# Shaping an antibody against an FHA domain-containing protein

Our target is an FHA domain-containing protein from Sessilibacter corallicola.

Target sequence: MTVPSVKENLSQWSLVANDSWIKGQRFQLAKGAQTIGRSTDATLTFPSKHLSRLHAEITVSEDFLFVTDLKSANGTFVNGKLINSAKIKPGDHIRFDQFSFVVEGPQNHA

Starting antibody Fv: VH: QVQLQQSRAELARPGASVKMSCKASGYTFTEYTMQWVKQRPGQALEWIGYIIPFSGRTKNNQKFKDKATLTADKSSSTAYMQLSSLTSDDSAVYYCAREGADDEYWGQGTTLTVSS VL: DIVLTQSPAILSVTPGDSVSLSCRASQSVGYNRHWYQQRSHESPRLLITYISRLASGIPSRFSGNGSGTDFTLNINSVETEDFGMYFCQQDSEDGSTFGGGTKLEIK

Predicted complex (target, then binder):
């Protein structure tokens, strides 16, 4: 009996682009830590000169997202406010330079 | 209330290694980046690197790439820095500091003396 | 390799004077520019973060500004507790650097 490979690292959390040329695209997040930036070494790669190579780290835990700015040139913003790091809930808005996202996640997560 | 308690002063020989600790209390350890900074007597601050305790991600100053290793233990809320291949140039006070958007907390420093 | 050059190295003033401390980066840097105070035998203390944001608990006589490669710490009406060392810092994705320091001393 063969069992198909399970996507074991996927979470119920996603970023949904709400601005720019990627508007409407949905990016499902893996469990644990991943990065966003313009470098192909980033987990989520967006080829924009305005985005830092590794701009931010996004970490999925059981109940929340945690975002940490990786000393980006143009900043990381949560609900319009510049942050170093922040705990994220479903419905929050995260912006990396000019790329803005709405966070989707589990409604009943404590 | 936020406290960073650093380990005691160290005396070491050239070529040895030491591992310093920075125990955090009064906040959720995994939610904040921890920096490490070196300061020789009467000199400026020198950035060593940081660790993100939640993920284990580190970034080191190139100067310290092969000198300093940063780790964190989530269960004990403690950050560690190991310094290897010690020389007299490593004699300094070493600080840990917790980053925040509007505040920052520093440990009291650990003095390392490397003496032949 | 971003070098921060602070000027002046030493600033001698009388309490009540207003002063400006300068920091110049060797190349363009982003938002992550900060100022620290260090009194004798103490750990550094964050004063200004992100060029102009006053850190929590810091008196409003401190302010910061900057553009291009230059950024400045202003102290309006120096108090006796303000004497000591001041360091600027930049953070970037390639690492962080500190300036060499400015000593603020009583005239």
């Amino acid at each position: 009996m063969t069992v198909p490979s399970v996507k074991e690292n996927l979470s119920q959390w996603s970023l949904v682009a709400n601005d720019s040329w990627i508007k409407g695209q949905r990016f499902q997040l893996a469990k644990g830590a991943q990065t966003i930036g313009r470098s192909t070494d980033a987990t989520l790669t967006f080829p924009s000169k305005h985005l830092s190579r590794l701009h931010a780290e996004i970490t999925v835990s059981e109940d929340f997202l945690f975002v940490t700015d990786l000393k980006s040139a143009n900043g990381t913003f949560v609900n319009g406010k510049l942050i170093n790091s922040a705990k994220i809930k479903p419905g929050d808005h995260i912006r990396f330079d000019q790329f803005s996202f709405v966070v989707e996640g589990p409604q009943n997560h404590a | 209330q936020v406290q960073l308690q650093q380990s005691r002063a160290e005396l070491a020989r050239p070529g040895a290694s030491v591992k310093m600790s920075c125990k955090a209390s009064g906040y959720t350890f995994t939610e904040y980046t921890m920096q490490w900074v070196k300061q020789r007597p009467g000199q400026a601050l020198e950035w060593i690197g940081y660790i993100i305790p939640f993920s284990g991600r580190t970034k080191n100053n190139q100067k310290f790439k092969d000198k300093a290793t940063l780790t964190a233990d989530k269960s004990s809320s403690t950050a560690y820095m190991q310094l290897s291949s010690l020389t007299s140039d490593d004699s300094a006070v070493y600080y840990c500091a917790r980053e925040g958007a509007d505040d920052e907390y520093w440990g009291q420093g650990t003095t390392l003396t490397v003496s032949s | 390799d971003i070098v921060l050059t602070q000027s002046p190295a030493i600033l001698s003033v009388t309490p009540g004077d207003s002063v400006s401390l300068s920091c110049r980066a060797s190349q363009s840097v982003g938002y992550n520019r900060h100022w620290y105070q260090q009194r004798s035998h103490e750990s550094p203390r964050l004063l200004i973060t992100y060029i102009s944001r006053l850190a929590s608990g810091i008196p409003s006589r401190f302010s910061g500004n900057g553009s291009g490669t230059d950024f400045t710490l202003n102290i309006n009406s120096v108090e006796t507790e303000d004497f000591g060392m001041y360091f600027c810092q930049q953070d970037s994705e390639d690492g962080s650097t500190f300036g060499g320091g400015t000593k603020l001393e009583i005239k």

Every structure and every gain or loss in binding here is a computational prediction, unconfirmed by experiment.

## The light chain near target L82

We begin with L:Y31S. (H: and L: mark the heavy and light chains, target residues have no prefix, and each chain is numbered sequentially.) The original tyrosine rests against L82. The design is superior by the score and becomes our incumbent, the one to beat. The serine makes a backbone-to-backbone hydrogen bond with A73, and H:W47 now reaches K71. Perhaps removing the ring lets the loop settle closer.

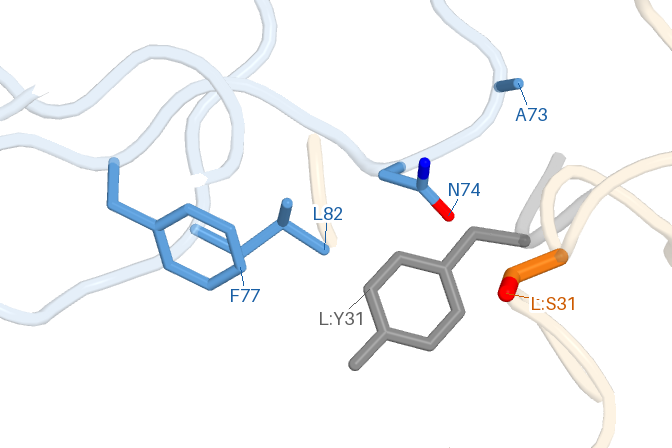
L:Y31S beside A73, N74, F77 and L82, with the old side chain gray, the new one orange and target residues blue. Throughout, dashed lines are the polar contacts of just the one model drawn; the discussion ignores those that don't recur across predictions.

Next, L:Y50D replaces a tyrosine lying against G75 and L82. By the score this is far inferior, and no reliable complex emerges. A short, charged side chain is probably a poor partner for leucine.

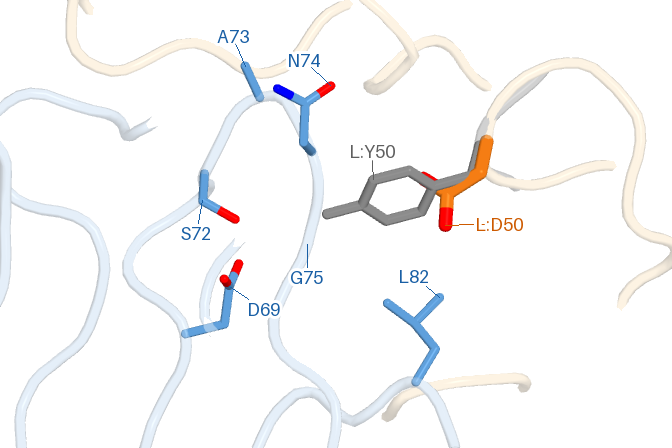
L:Y50D laid onto the earlier design's pose, near G75 and L82.

Now consider H:Y50M/H:G100N/L:Y50H. The heavy-chain tyrosine touches K71, the glycine grazes N84, and the light-chain tyrosine covers G75 and L82. The design comes out inferior. Methionine keeps K71, histidine keeps only L82, and H:N100 gains a backbone hydrogen bond to N84 while H:E99 loses its bond there. Further contacts appear elsewhere, so added contacts alone do not ensure progress.

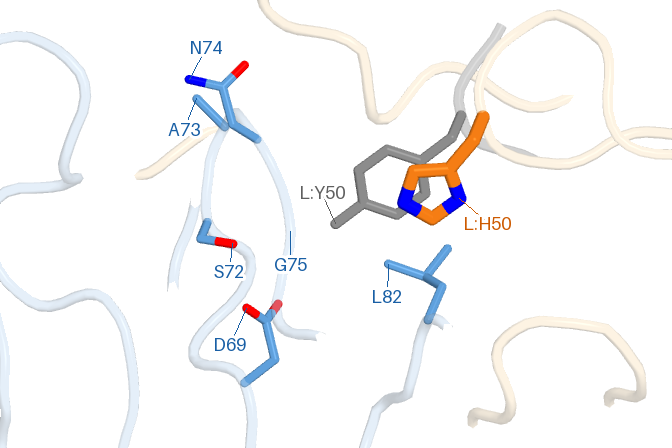
L:Y50H with target residues including G75 and L82.

## The target's strands and the loops carrying R53 and K71

In H:E31D/H:F54R/H:S55E, we change a glutamate that touches F66 and pairs with K87, a phenylalanine nestled against T59, F64 and F66, and a serine hydrogen-bonded to E57. The result is far inferior by the score, with no dependable placement. Arginine may suit the aromatic patch poorly, and the new glutamate may repel E57, but we cannot separate the effects.

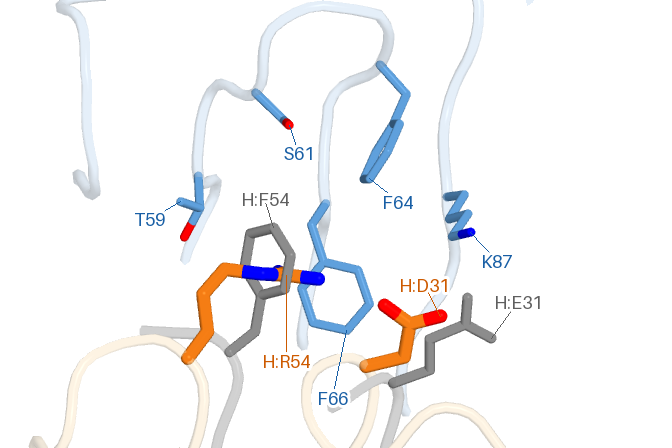
H:E31D/H:F54R laid onto the earlier design's pose, near T59, F64, F66 and K87.

Take L:S31I/L:D91S/L:E93D. The serine bonds to the A73 backbone, the aspartate forms a salt bridge with K71, and the glutamate engages S52 and R53. This design is superior, and all three mutations carry forward. L:I31 keeps the backbone bond and adds contact with N74. L:S91 still touches K71, without the salt bridge, while L:D93 retains the R53 bridge and bonds to that residue's backbone. A closer fit may outweigh the lost charge pair, though no single mutation can claim the credit.

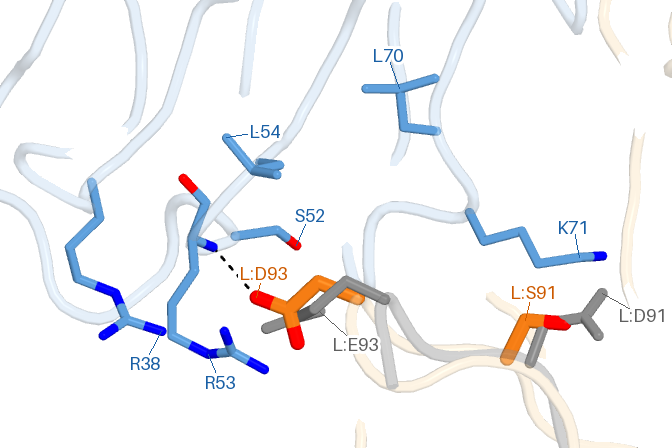
L:E93D/L:D91S with target residues including R38, S52, R53 and K71.

What about H:Y50L/L:N32D? The tyrosine lies against K71, and the asparagine bonds to the backbones of S72 and A73. It is far inferior to the incumbent, and its binding geometry is uncertain. Aspartate's side chain cannot donate a hydrogen bond and may bring an unwelcome charge, although losing the ring could also matter.

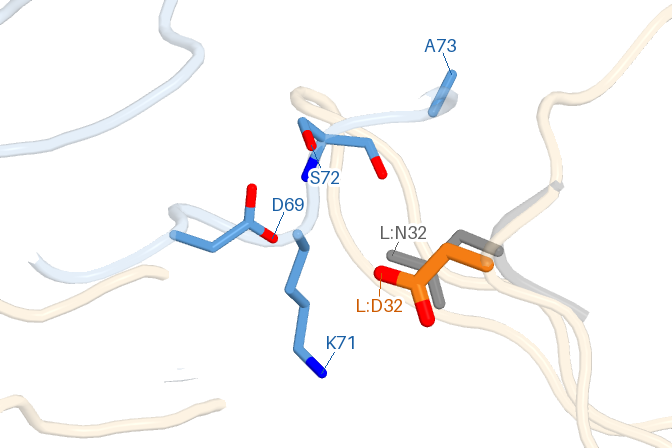
L:N32D laid onto the earlier design's pose, near D69, K71, S72 and A73.

H:E31L alone replaces the glutamate that touches F66, bridges to K87 and bonds through its backbone to S85. By the score, the design is far inferior. Leucine preserves the F66 and S85 contacts but loses K87. Because this mutation stands alone, we can reasonably infer that the negative charge matters here.

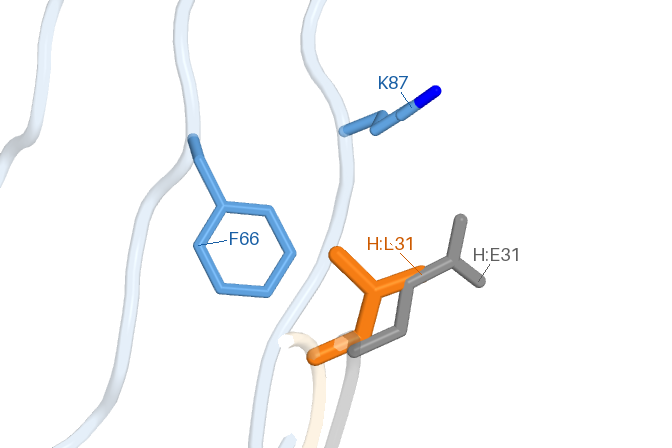
H:E31L beside F66 and K87.

## The rim and its neighbours

With H:D102E/L:G30S/L:S96G, we alter an aspartate that brushes K81, a glycine just reaching A73 and N74, and a serine hydrogen-bonded to K71. This proves far inferior, yielding no trustworthy complex. Removing the hydroxyl at L:96 or restricting the backbone at L:30 could be responsible.

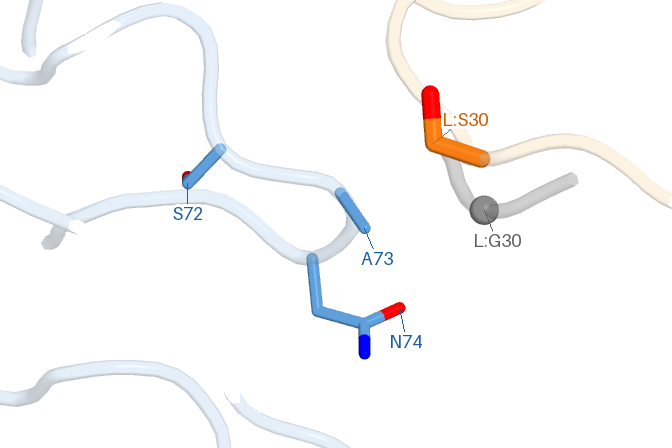
L:G30S beside S72, A73 and N74.

We turn to H:T30W/H:F54N/H:R57F. The threonine skims F66, the phenylalanine sits on T59, F64 and F66, and the arginine lies along E57 and L70. The design is far inferior by the score. The antibody shifts: H:N54 meets L82, while H:W30 and H:F57 only graze L82 and N74, respectively. The K87 salt bridge and the bond from H:E99 to N84 disappear. The replaced residues probably helped hold the heavy chain on the strands.

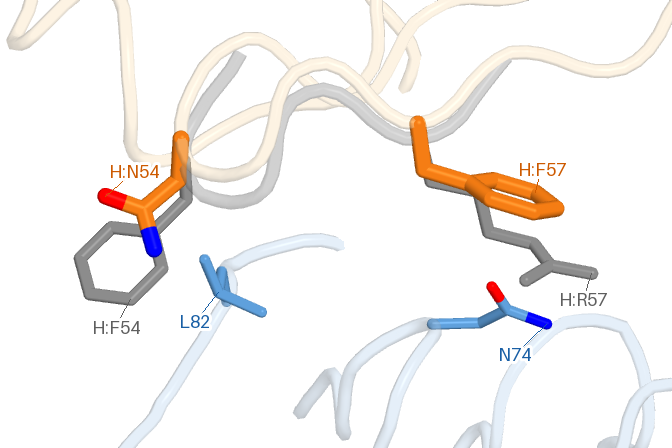
H:R57F/H:F54N near N74 and L82, with the old binder laid onto the new pose.

Next comes H:Y32S/L:Y50L/L:S91D, where the old residues respectively brush S85, cover L82 and touch K71. Against the incumbent, it is inferior. H:S32 has no stable contact, and the leucine scarcely reaches L82. L:D91 restores its salt bridge, but H:W47 and H:Y50 leave K71, and H:E99 loses N84. The extra charge pair apparently cannot make up for these losses.

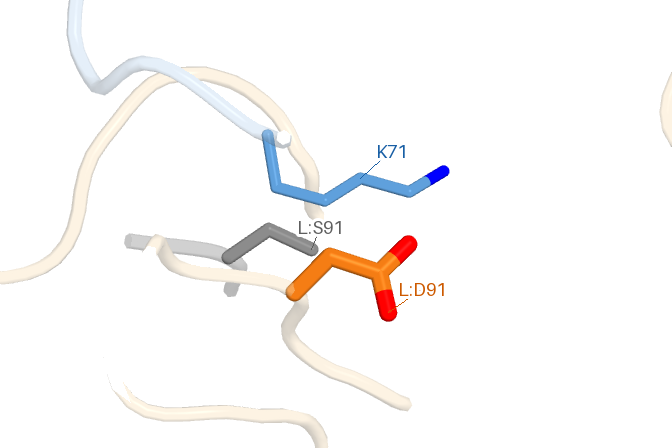
L:S91D beside K71.

## Around target K87, A73 and K71

Consider H:E31D/L:N32S. The glutamate contacts F66, S85 and K87, while the asparagine holds S72 and A73. This pair is superior by the score and joins the incumbent. H:D31 gives up F66 but keeps the S85 bond and K87 bridge. L:S32 releases S72 and keeps A73, and neighbouring L:I31 gains a backbone bond to N74. Shorter side chains may allow a snugger fit, but either mutation could drive the gain.

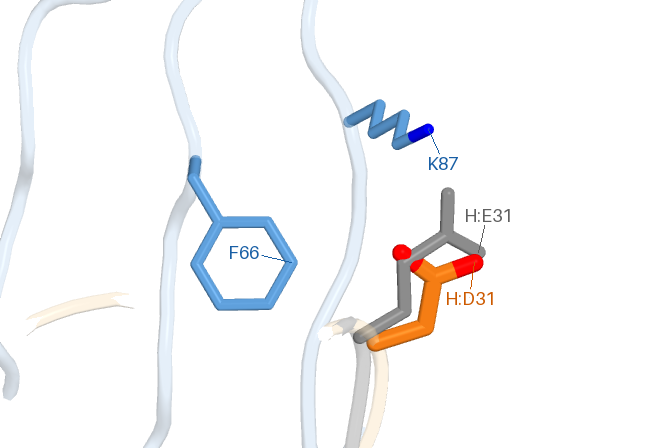
H:E31D beside F66 and K87.

H:Y32A/L:G30V/L:S96Y changes three residues with only glancing contacts: the tyrosine at S85, the glycine at A73 and N74, and the serine at K71. The outcome is far inferior. Alanine and valine remain marginal, and L:Y96 presses on K71. Meanwhile, H:Q35 loses its hydrogen bond to K71, and L:I31 loses both backbone bonds. Added bulk plausibly disturbs these neighbours.

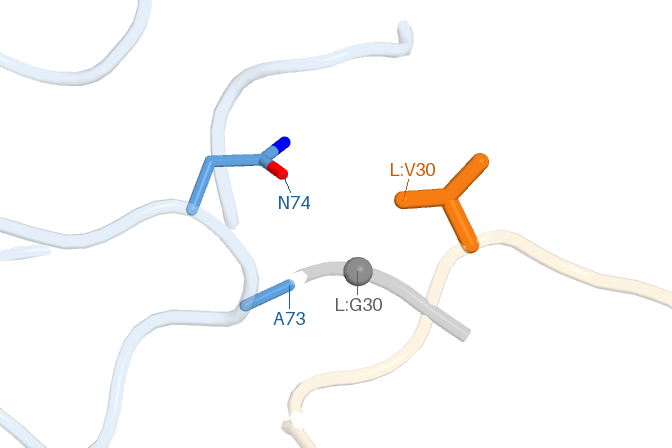
L:G30V beside A73 and N74.

In H:D31E/L:S96Q, the outgoing aspartate holds S85 and K87, and the serine lightly touches K71. By the score, this design is far inferior. Glutamate keeps both partners and regains F66, while glutamine contacts K71 as H:Q35 and H:W47 lose it. Since earlier incumbents carried this glutamate, crowding at L:96 is the likelier cause, though it is not isolated.

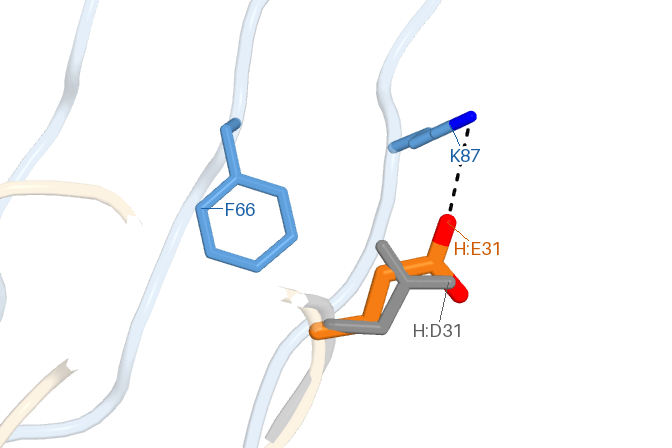
H:D31E beside F66 and K87.

## Across target E57, L82 and S85

Now we try H:T33G/H:S55G/L:G30A. The threonine skims T68 and N84, the serine bonds to E57, and the glycine sits at the edge of A73 and N74. It is far inferior, with no convincing bound arrangement. Glycine cannot supply the hydroxyl for E57, and adding or removing glycines may reshape all three loops.

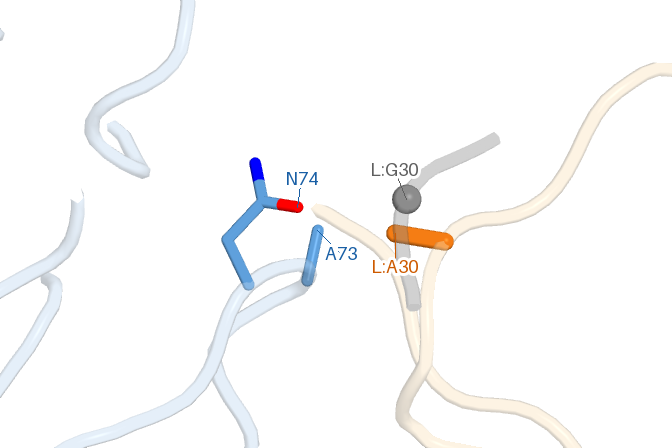
L:G30A beside A73 and N74.

L:Y50P replaces the ring resting on L82. This design is far inferior by the score, and the antibody cannot be placed reliably. Proline removes the aromatic surface and constrains the backbone, and either could explain the result.

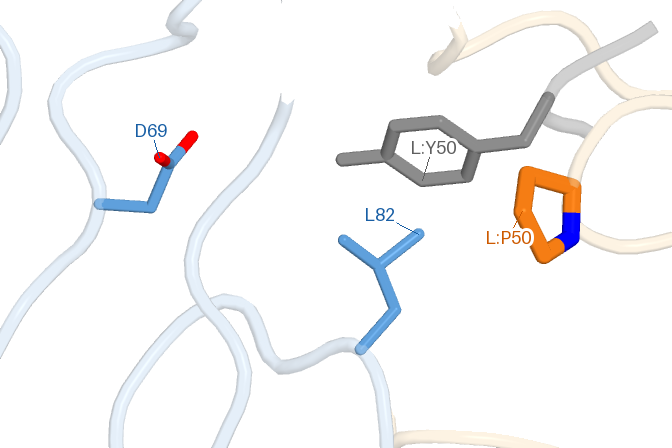
L:Y50P beside D69 and L82.

H:D31N/H:Y50A/L:S92Y changes the aspartate at S85 and K87, the tyrosine against L70 and K71, and a serine brushing K71 and A73. Compared with the incumbent, it is far inferior. The antibody moves, and H:F54 leaves F66. Asparagine touches F66 and keeps S85 but lacks the K87 bridge, alanine hardly reaches K71, and L:Y92 meets A73. Losing both a charge and a ring probably contributes.

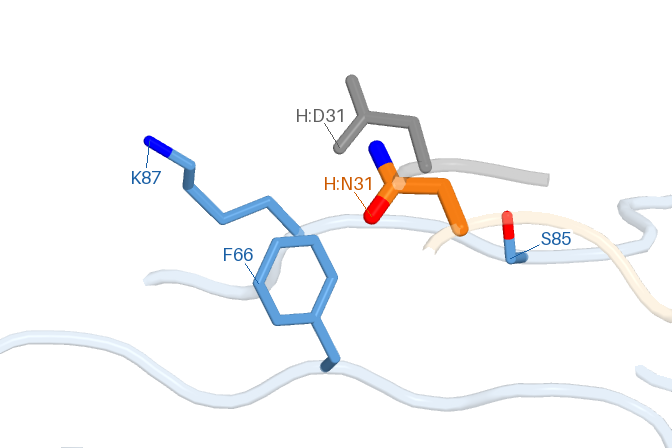
H:D31N beside F66, S85 and K87.

## What this target wants

The best design carries H:E31D/L:Y31I/L:N32S/L:D91S/L:E93D. It is far superior to the start by the score, and its interface is predicted with confidence.

Its sequence: VH: QVQLQQSRAELARPGASVKMSCKASGYTFTDYTMQWVKQRPGQALEWIGYIIPFSGRTKNNQKFKDKATLTADKSSSTAYMQLSSLTSDDSAVYYCAREGADDEYWGQGTTLTVSS VL: DIVLTQSPAILSVTPGDSVSLSCRASQSVGISRHWYQQRSHESPRLLITYISRLASGIPSRFSGNGSGTDFTLNINSVETEDFGMYFCQQSSDDGSTFGGGTKLEIK

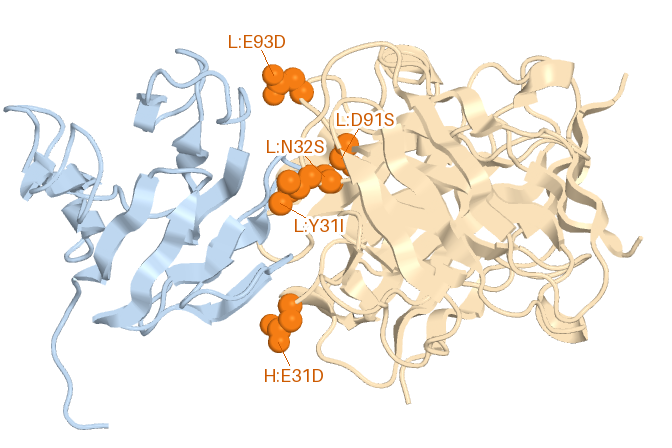
The whole final complex, with the target pale blue, the binder pale orange and side chains that differ from the start as orange spheres.

On the target's strands, the predictions favor an acid at H:31 facing K87, with aspartate in the best design. They also favor keeping aromatic H:F54 on T59, F64 and F66, and H:S55 and H:R57 as polar partners for E57, although those three change only in combinations.

Around K71, the favored arrangement combines aromatic H:W47 and H:Y50, a hydrogen bond from H:Q35 and a salt bridge from H:E99, with small serines at L:91 and L:96. Nearby, L:I31 and L:S32 hold A73 through their backbones, L:Y50 covers L82, and the aspartates at L:93 and L:94 pair with R53, the former also reaching R38.

The predictions argue against neutralizing H:31 or replacing L:Y50. More tentatively, they discourage adding bulk at L:30 or L:96 and putting polar side chains on the aromatic patch. Throughout, they favor new contacts that leave the surrounding network intact.